# A helical minibinder against an MmcQ/YjbR family protein

The starting design is a 71-residue minibinder that lays its second helix across strands and loops of the target, a putative DNA-binding protein of the MmcQ/YjbR family from Chitinivorax. Every structure and effect described here is predicted, and none rests on a binding measurement.

Starting design: EEEIERRVREAFEKILEKAKEEGESEEDADEQLAIYLFLFKRYLIRRGASSRVIIKVVLIYKPYKAKILHQ

Target: MNFADMQSLCQTLPGSERDVKWGDAECHCVAGKMYAIFGLEHTPPRRLSIKVDAERFLELTDQPGIEPAPYLARYHWVMLTTDCPLPGDAIATLIRESHRLIVAKLPAKQRRLLTQAVSEGA

Here is the predicted structure of the unmutated complex.
Amino acid sequence: MNFADMQSLCQTLPGSERDVKWGDAECHCVAGKMYAIFGLEHTPPRRLSIKVDAERFLELTDQPGIEPAPYLARYHWVMLTTDCPLPGDAIATLIRESHRLIVAKLPAKQRRLLTQAVSEGA
Amino acid sequence: EEEIERRVREAFEKILEKAKEEGESEEDADEQLAIYLFLFKRYLIRRGASSRVIIKVVLIYKPYKAKILHQ
Repeated sequence: MNFADMQSLCQTLPGSERDVKWGDAECHCVAGKMYAIFGLEHTPPRRLSIKVDAERFLELTDQPGIEPAPYLARYHWVMLTTDCPLPGDAIATLIRESHRLIVAKLPAKQRRLLTQAVSEGA
Repeated sequence: EEEIERRVREAFEKILEKAKEEGESEEDADEQLAIYLFLFKRYLIRRGASSRVIIKVVLIYKPYKAKILHQ
């Protein structure tokens, strides 16, 4: 699994902004809300935390290399490590879904701005 | 230690302030608090902070969580 490719993917998502916190965590945000967090204790990263659909949380966390994120299990955040057996395209899909879940919680005005920007800049 | 506590309080205050300004649900604001708690704890563990410092961050977090859920 190549988490460096996943860092690059995040930068392509609508409204995505990268924010490194305290030299420790690379956070990818949309409208100031995090949807993907890479641990920077390794280069390239070996940990990725993302939000997943509530319906998939238990099946995903039943796999090696995917665990509930501390303090965030009730919000269905998982932590993926290099032991995760998922192929890169499946992880990319999960990242896009995390972004979608966070965007879906934004006020309608902000959601429309993101949709308009994608259509205009596509 | 005092600088870390200040940074933690500032972050939590900003989350509450933004939630009010944007009309966020209690659940959404609580999620943001929990994300920041996760980040602060990881940061402190990696820096070798004592359990006492890490526990202090959790103690600072609890009143903010209560404010969000009980306003």

The early part of helix 2 brings acidic side chains to the target's Lys51, Arg74 and Lys105. Its middle covers the target's Met34, Ile37 and Leu72, flanked by Trp22 and Tyr71, and its far end offers arginines to the target's Asp24 and Glu41.

Each design is built from and compared with the template, meaning the best design so far. Substitutions are always in the binder, and they carry forward only where stated.

## The flanks of helix 2

The binder's Tyr36 rests against target Lys21 and Met34, and its Tyr43 against target Trp22 and Asp24. What do Tyr36Glu and Tyr43Ala do together?

Prediction: Predicted binding is weaker. Glu36 forms a salt bridge with target Lys21 and a hydrogen bond to Trp22, while Ala43 touches only Asp24. Binder Leu39 also loses contact with Trp22. The new polar contacts may not make up for removing both rings at once.

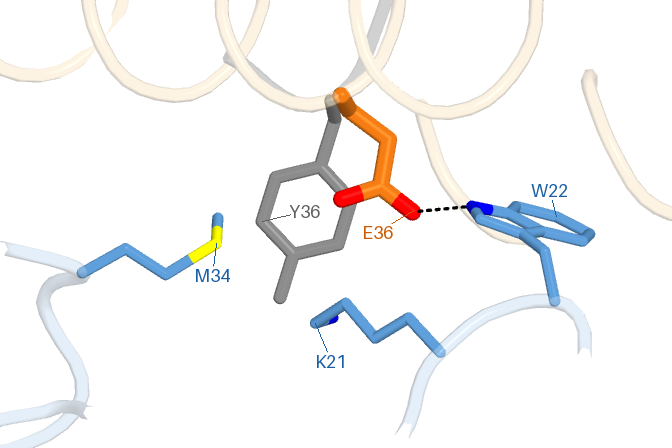
Tyr36Glu beside target Lys21, Trp22 and Met34, with the old side chain gray, the new one orange and target residues blue. Throughout, dashed lines are the polar contacts of just the one model drawn; only those that persist from model to model count as bonds in the text.

Binder Leu37 lies on target Tyr71, and binder Phe40 on target Trp22. How does a design with Leu37Lys and Phe40Tyr fare?

Prediction: The pair is predicted to be severely damaging. Both new side chains keep the same partners, but binder Asp30 loses its contacts with target Arg74 and Tyr75. Placing a charge and a hydroxyl in hydrophobic packing could be costly, though their effects cannot be separated.

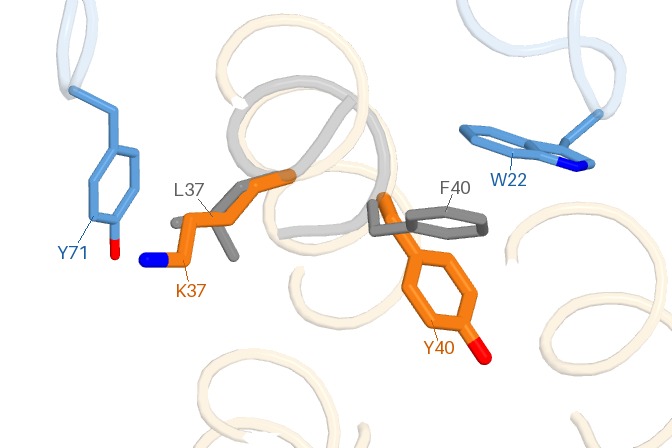
Phe40Tyr and Leu37Lys with target Trp22 and Tyr71.

## Helix 1 and the target's tyrosine loop

Binder Asp30 forms a salt bridge with target Arg74 and a hydrogen bond to Tyr75, while binder Lys41 hydrogen-bonds to target Tyr71. What follows from Asp30Leu and Lys41Met?

Prediction: These substitutions are predicted to be tolerated, with little net change. Leu30 leans on Tyr75, and Met41 only grazes Tyr71. Binder Glu27 takes over the salt bridge to Arg74, which may offset the lost polar bonds.

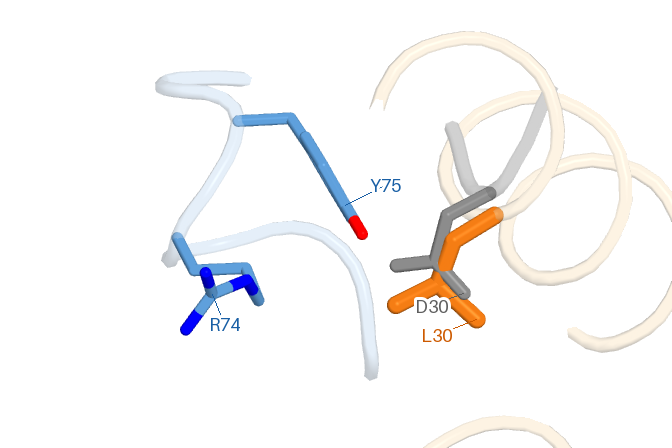
Asp30Leu next to target Arg74 and Tyr75.

In helix 1, Arg7 touches target Trp22, and Lys18 hydrogen-bonds to the backbone of target Ala31. What is the effect of Arg7Ile with Lys18Leu?

Prediction: Predicted affinity is lower. Neither replacement keeps a steady contact with the target. Helix 1 probably needs long side chains to reach it from these positions, and leucine's side chain cannot donate a hydrogen bond.

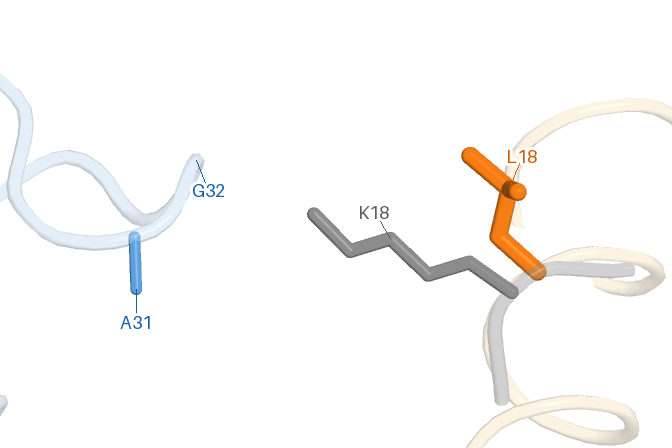
Lys18Leu near target Ala31 and Gly32.

Suppose aromatic rings replace Arg7, on target Trp22, and Asp30, bonded to target Arg74 and Tyr75. How do Arg7Phe and Asp30Trp compare with the template?

Prediction: The result is a predicted loss. Phe7 merely brushes Trp22, and Trp30 hardly meets Tyr75. The rings apparently give up the aspartate's polar bonds without finding close packing in return.

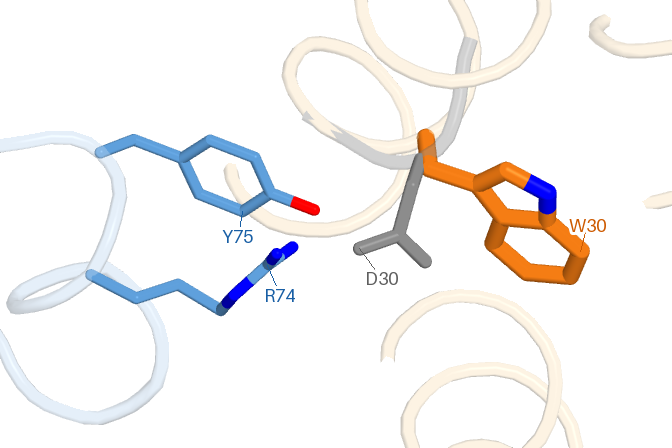
Asp30Trp with target Arg74 and Tyr75.

## The middle of the binding face

Binder Ile35 sits among target Met34, Leu72 and Trp77, and binder Phe40 meets target Trp22. What happens with Ile35Leu and Phe40Ile?

Prediction: The pair is predicted to strengthen binding, and this design becomes the template. Both positions keep their partners, while binder Val8 now reaches Trp22 and binder Ala34 reaches target Tyr71. A few other contacts lapse. Since both sites stay hydrophobic, a better match of shape is the likely cause, at either or both.

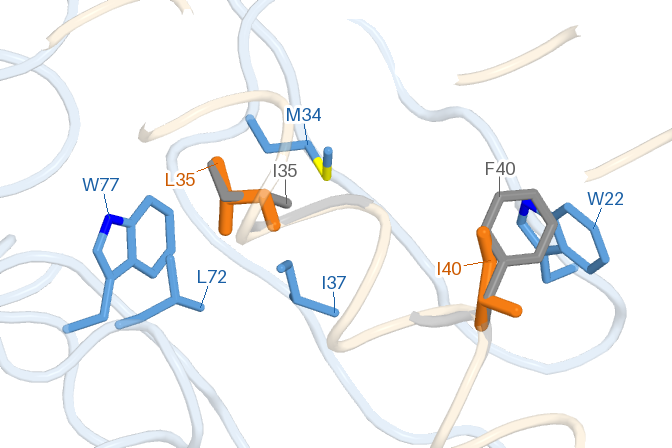
Ile35Leu and Phe40Ile among target Trp22, Met34, Ile37, Leu72 and Trp77.

In this template, Lys41 still hydrogen-bonds to target Tyr71, and Tyr43 lies against target Trp22. What do Lys41Met and Tyr43Ala bring?

Prediction: Predicted affinity is higher, and both substitutions join the template. Met41 rests on Tyr71 and Ala43 on target Asp24, while binder Phe38 adds contacts with target Ile37 and Tyr71. The middle of the helix may settle more closely. Each substitution also appears in an earlier design without a predicted gain, so the surrounding residues seem to matter.

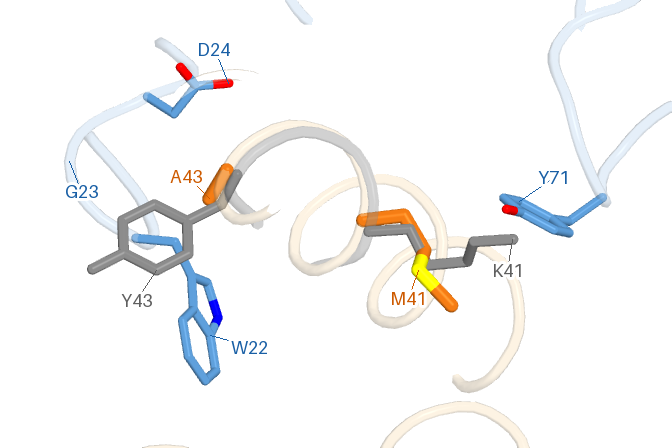
Tyr43Ala and Lys41Met with target Trp22, Gly23, Asp24 and Tyr71.

## The rim of the interface

Binder Glu2 has no steady partner on the target, whereas Leu37 contacts target Tyr71. How does the design respond to Glu2Leu and Leu37Phe?

Prediction: Predicted binding is about the same. Leu2 finds no partner either, and Phe37 takes over the contact with Tyr71. A ring seems to offer nothing here beyond what leucine supplies.

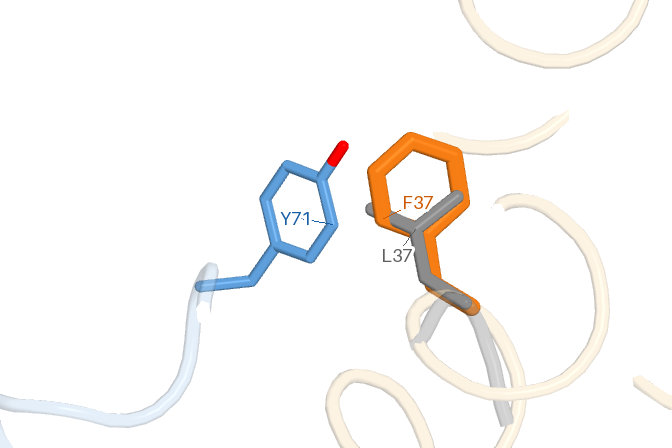
Leu37Phe beside target Tyr71.

The template's Lys18 just brushes target Gly32, and its Glu24 forms a salt bridge with target Lys33. What comes of Lys18Arg and Glu24Leu?

Prediction: The changes are predicted to be tolerated. Arg18 hydrogen-bonds to the target backbone at Ala31 and Gly32 but sits near the like charge of Lys33. Leu24 gives up the salt bridge, and binder Glu22 makes one instead. These effects plausibly cancel.

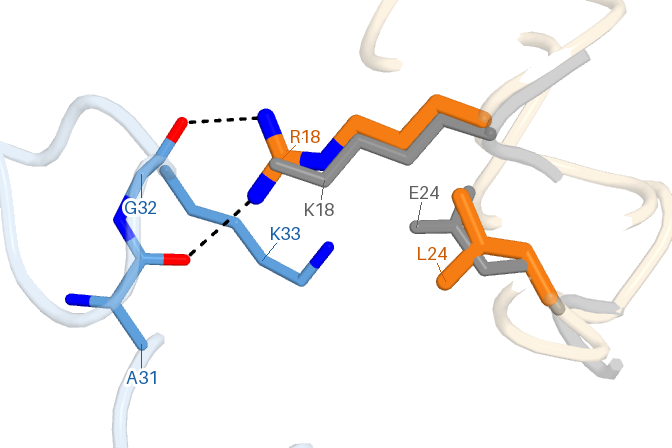
Lys18Arg and Glu24Leu near target Ala31, Gly32 and Lys33.

Binder Tyr36 now hydrogen-bonds to target Lys21 and touches Met34, with binder Leu37 on target Tyr71. What if Tyr36Glu is paired with Leu37Phe?

Prediction: Predicted affinity is essentially unchanged. Glu36 again makes a salt bridge to Lys21 and a hydrogen bond to target Trp22, and Phe37 lies on Tyr71. In this setting, polar contacts appear able to stand in for the tyrosine's packing.

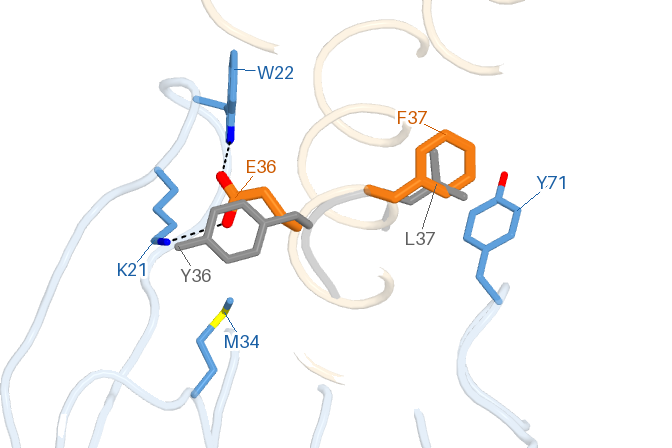
Tyr36Glu and Leu37Phe with target Lys21, Trp22, Met34 and Tyr71.

Binder Glu27 rests on target Tyr75, and binder Ile40 on target Trp22. Where do Glu27Phe and Ile40Leu lead?

Prediction: They bring a large predicted loss. Both replacements keep those partners, but binder Arg7 and Val8 lose Trp22, which instead meets binder residues 36, 39 and 43. Leucine's different branching may rearrange the packing around the tryptophan, although Phe27 could also be responsible.

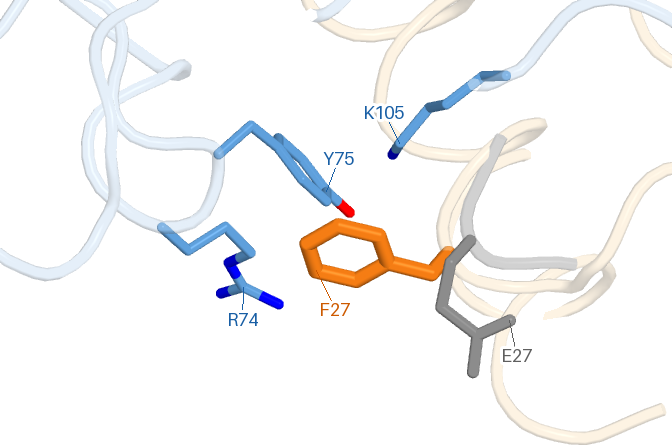
Glu27Phe near target Arg74, Tyr75 and Lys105.

## The central patch and its charged borders

The template's Asp30 hydrogen-bonds to target Tyr75, and its Leu35 nestles among target Met34, Leu72 and Trp77. What do Asp30Glu and Leu35Ile do?

Prediction: They are predicted to weaken binding. Glu30 adds a salt bridge to target Arg74 and Ile35 keeps the same partners, so their contacts do not explain the result. A preference for leucine's shape would fit both designs that alter position 35, but neither isolates it.

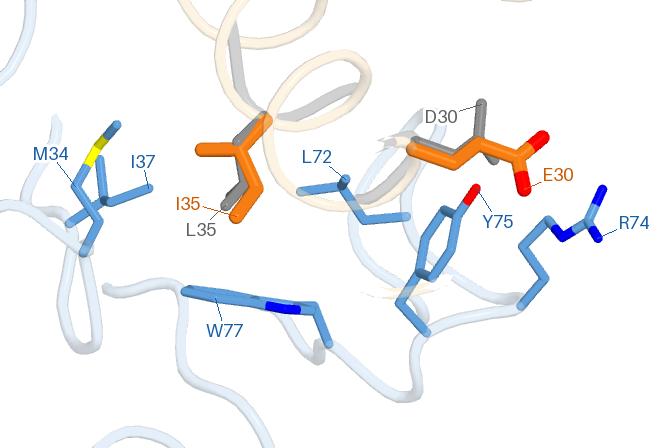
Leu35Ile and Asp30Glu among target Met34, Leu72, Arg74, Tyr75 and Trp77.

Binder Phe38 touches target Ile37, Ser49, Pro70, Tyr71 and Leu72, while binder Arg42 pairs with target Asp24 and Glu41. How do Phe38Arg and Arg42Lys fare?

Prediction: This combination is predicted to be damaging. Arg38 hydrogen-bonds to Ser49 but leaves Ile37. Lys42 makes neither salt bridge and remains near the like charge of target Arg47. Putting charge on a largely hydrophobic patch and losing the forked arginine tip at position 42 may both contribute.

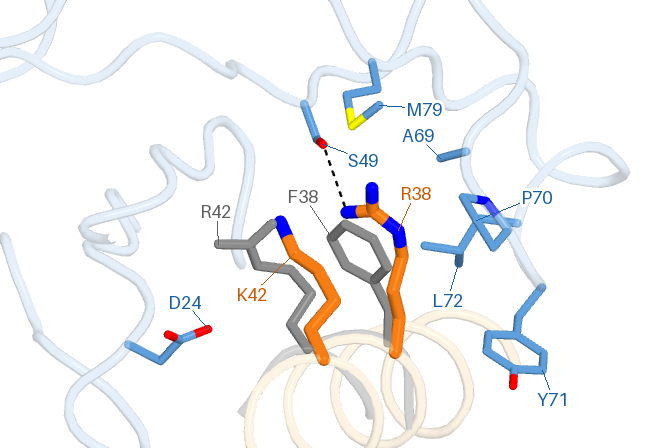
Phe38Arg and Arg42Lys with target Asp24, Ser49, Pro70, Tyr71 and Leu72.

Binder Glu31 forms salt bridges with target Lys51 and Lys105 and a hydrogen bond to Trp77. Binder Met41 lies on target Tyr71. What is the effect of Glu31Met and Met41Phe?

Prediction: Predicted binding is much weaker. Met31 touches target Lys51, Tyr75 and Trp77 but makes none of the polar bonds, while Phe41 stays on Tyr71. Depriving the lysines of this counter-charge is the likeliest cost.

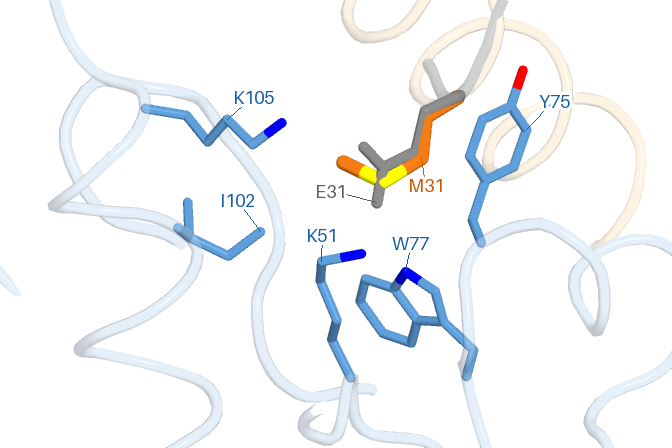
Glu31Met among target Lys51, Tyr75, Trp77, Ile102 and Lys105.

Binder Leu39 fits against target Lys21, Cys27, Met34 and Ile37, next to binder Ile40 on target Trp22. What happens with Leu39Lys and Ile40Leu?

Prediction: Predicted affinity is far lower. Lys39 lies against target Ala25, Cys27 and Met34, close to the positive Lys21. Leu40 keeps Trp22, but binder Val8 again loses it. Burying a charge near a like charge is probably costly, yet both designs containing Leu40 show large predicted losses, so it may share the blame.

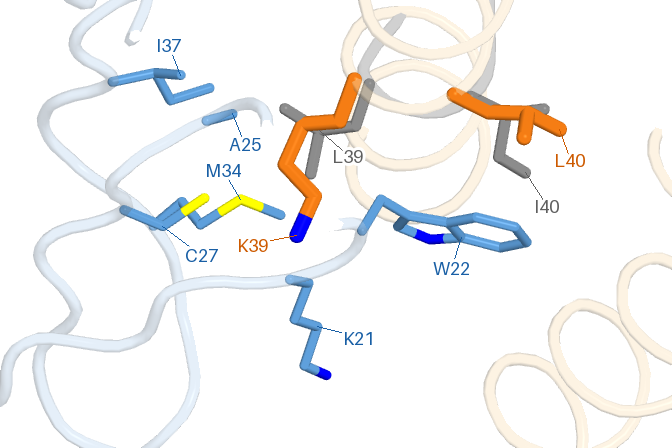
Leu39Lys and Ile40Leu with target Lys21, Trp22, Ala25, Cys27, Met34 and Ile37.

## Toward the ends of helix 2

Binder Glu27 contacts target Tyr75, and binder Tyr36 contacts target Lys21 and Met34. How does a design with Glu27Leu and Tyr36Val compare?

Prediction: The pair is predicted to be tolerated. Leu27 only skims target Arg74 and Tyr75, and Val36 has no lasting target contact. This suggests that neither original side chain contributes much on balance in this template.

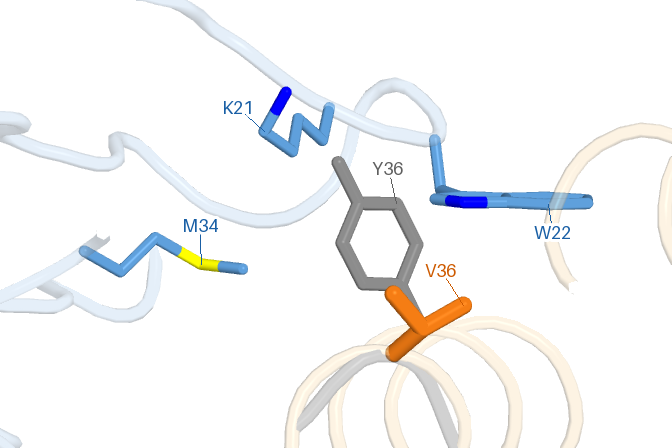
Tyr36Val near target Lys21, Trp22 and Met34.

Binder Arg46 forms a salt bridge with target Asp24 and touches Glu41, while Arg52 in helix 3 has no steady target contact. What follows from Arg46Asn and Arg52Ser?

Prediction: Predicted binding hardly moves. Asn46 hydrogen-bonds to Glu41, and Ser52 stays out of the interface. Binder Arg42 also loses its bridge to Asp24, but the binder's own Arg47 forms one, so neighboring arginines may cover for each other.

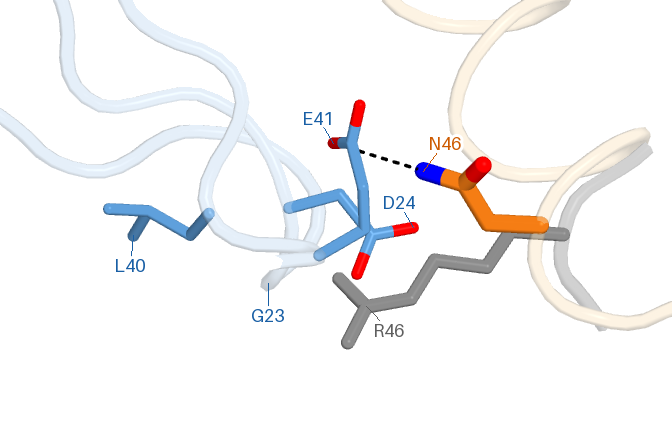
Arg46Asn beside target Gly23, Asp24, Leu40 and Glu41.

Binder Asp30 bonds to target Tyr75, and binder Glu31 to target Lys51, Trp77 and Lys105. What do Asp30Val and Glu31Trp do?

Prediction: They are predicted to weaken binding greatly. Val30 scarcely reaches Tyr75, and Trp31 lies against target Tyr75, Trp77 and Ile102 with no salt bridges. As with methionine, packing at position 31 seems a poor exchange for the carboxylate.

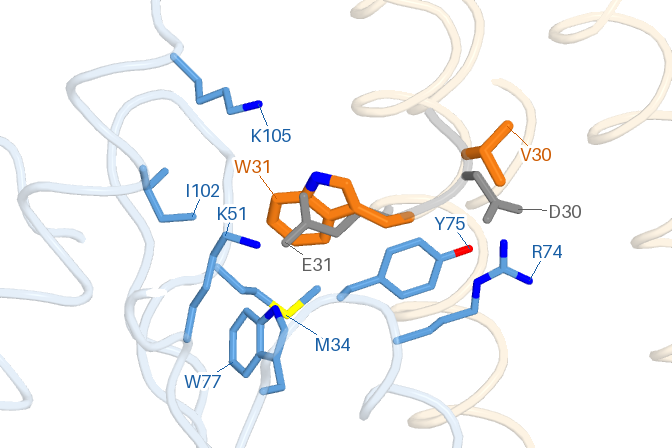
Glu31Trp and Asp30Val among target Lys51, Arg74, Tyr75, Trp77, Ile102 and Lys105.

## The whole interface

The best design overall carries Ile35Leu, Phe40Ile, Lys41Met and Tyr43Ala. Its predicted binding is much stronger than the starting design's, and its interface is modelled with confidence.

Final design: EEEIERRVREAFEKILEKAKEEGESEEDADEQLALYLFLIMRALIRRGASSRVIIKVVLIYKPYKAKILHQ

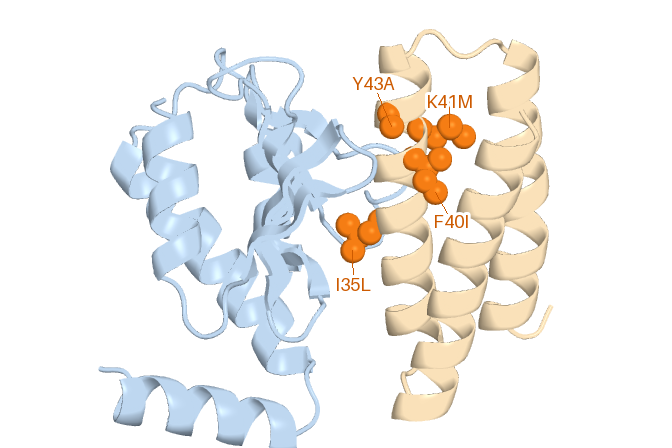
The final complex, with the target pale blue, the binder pale orange and the side chains that differ from the start as orange spheres.

The predictions favor a helix with a closely fitting hydrophobic middle and complementary charges at either end. Because the substitutions come in pairs, each position's preference is an inference.

In the middle, they favor Leu35, Phe38 and Leu39 over the target patch around Met34, Ile37 and Leu72, with Ile40 against target Trp22. Shape seems to matter as much as hydrophobicity, since leucine is preferred at 35 and isoleucine at 40. Leucine or phenylalanine at 37 suits target Tyr71, and Met41 with a small Ala43 is favored once Leu35 and Ile40 are present.

Among the binder's charges, Glu31 has the strongest case, facing target Lys51, Lys105 and Trp77. At the other end, Arg42 is favored opposite target Asp24 and Glu41, and long basic side chains suit positions 7 and 18. Binder positions 2, 24, 36, 46 and 52 show more freedom.

The predictions argue against a hydrophobic residue at 31 and against positive charges at 37, 38 or 39. They also give no support to adding aromatic rings at 7, 27 or 30 for bulk alone.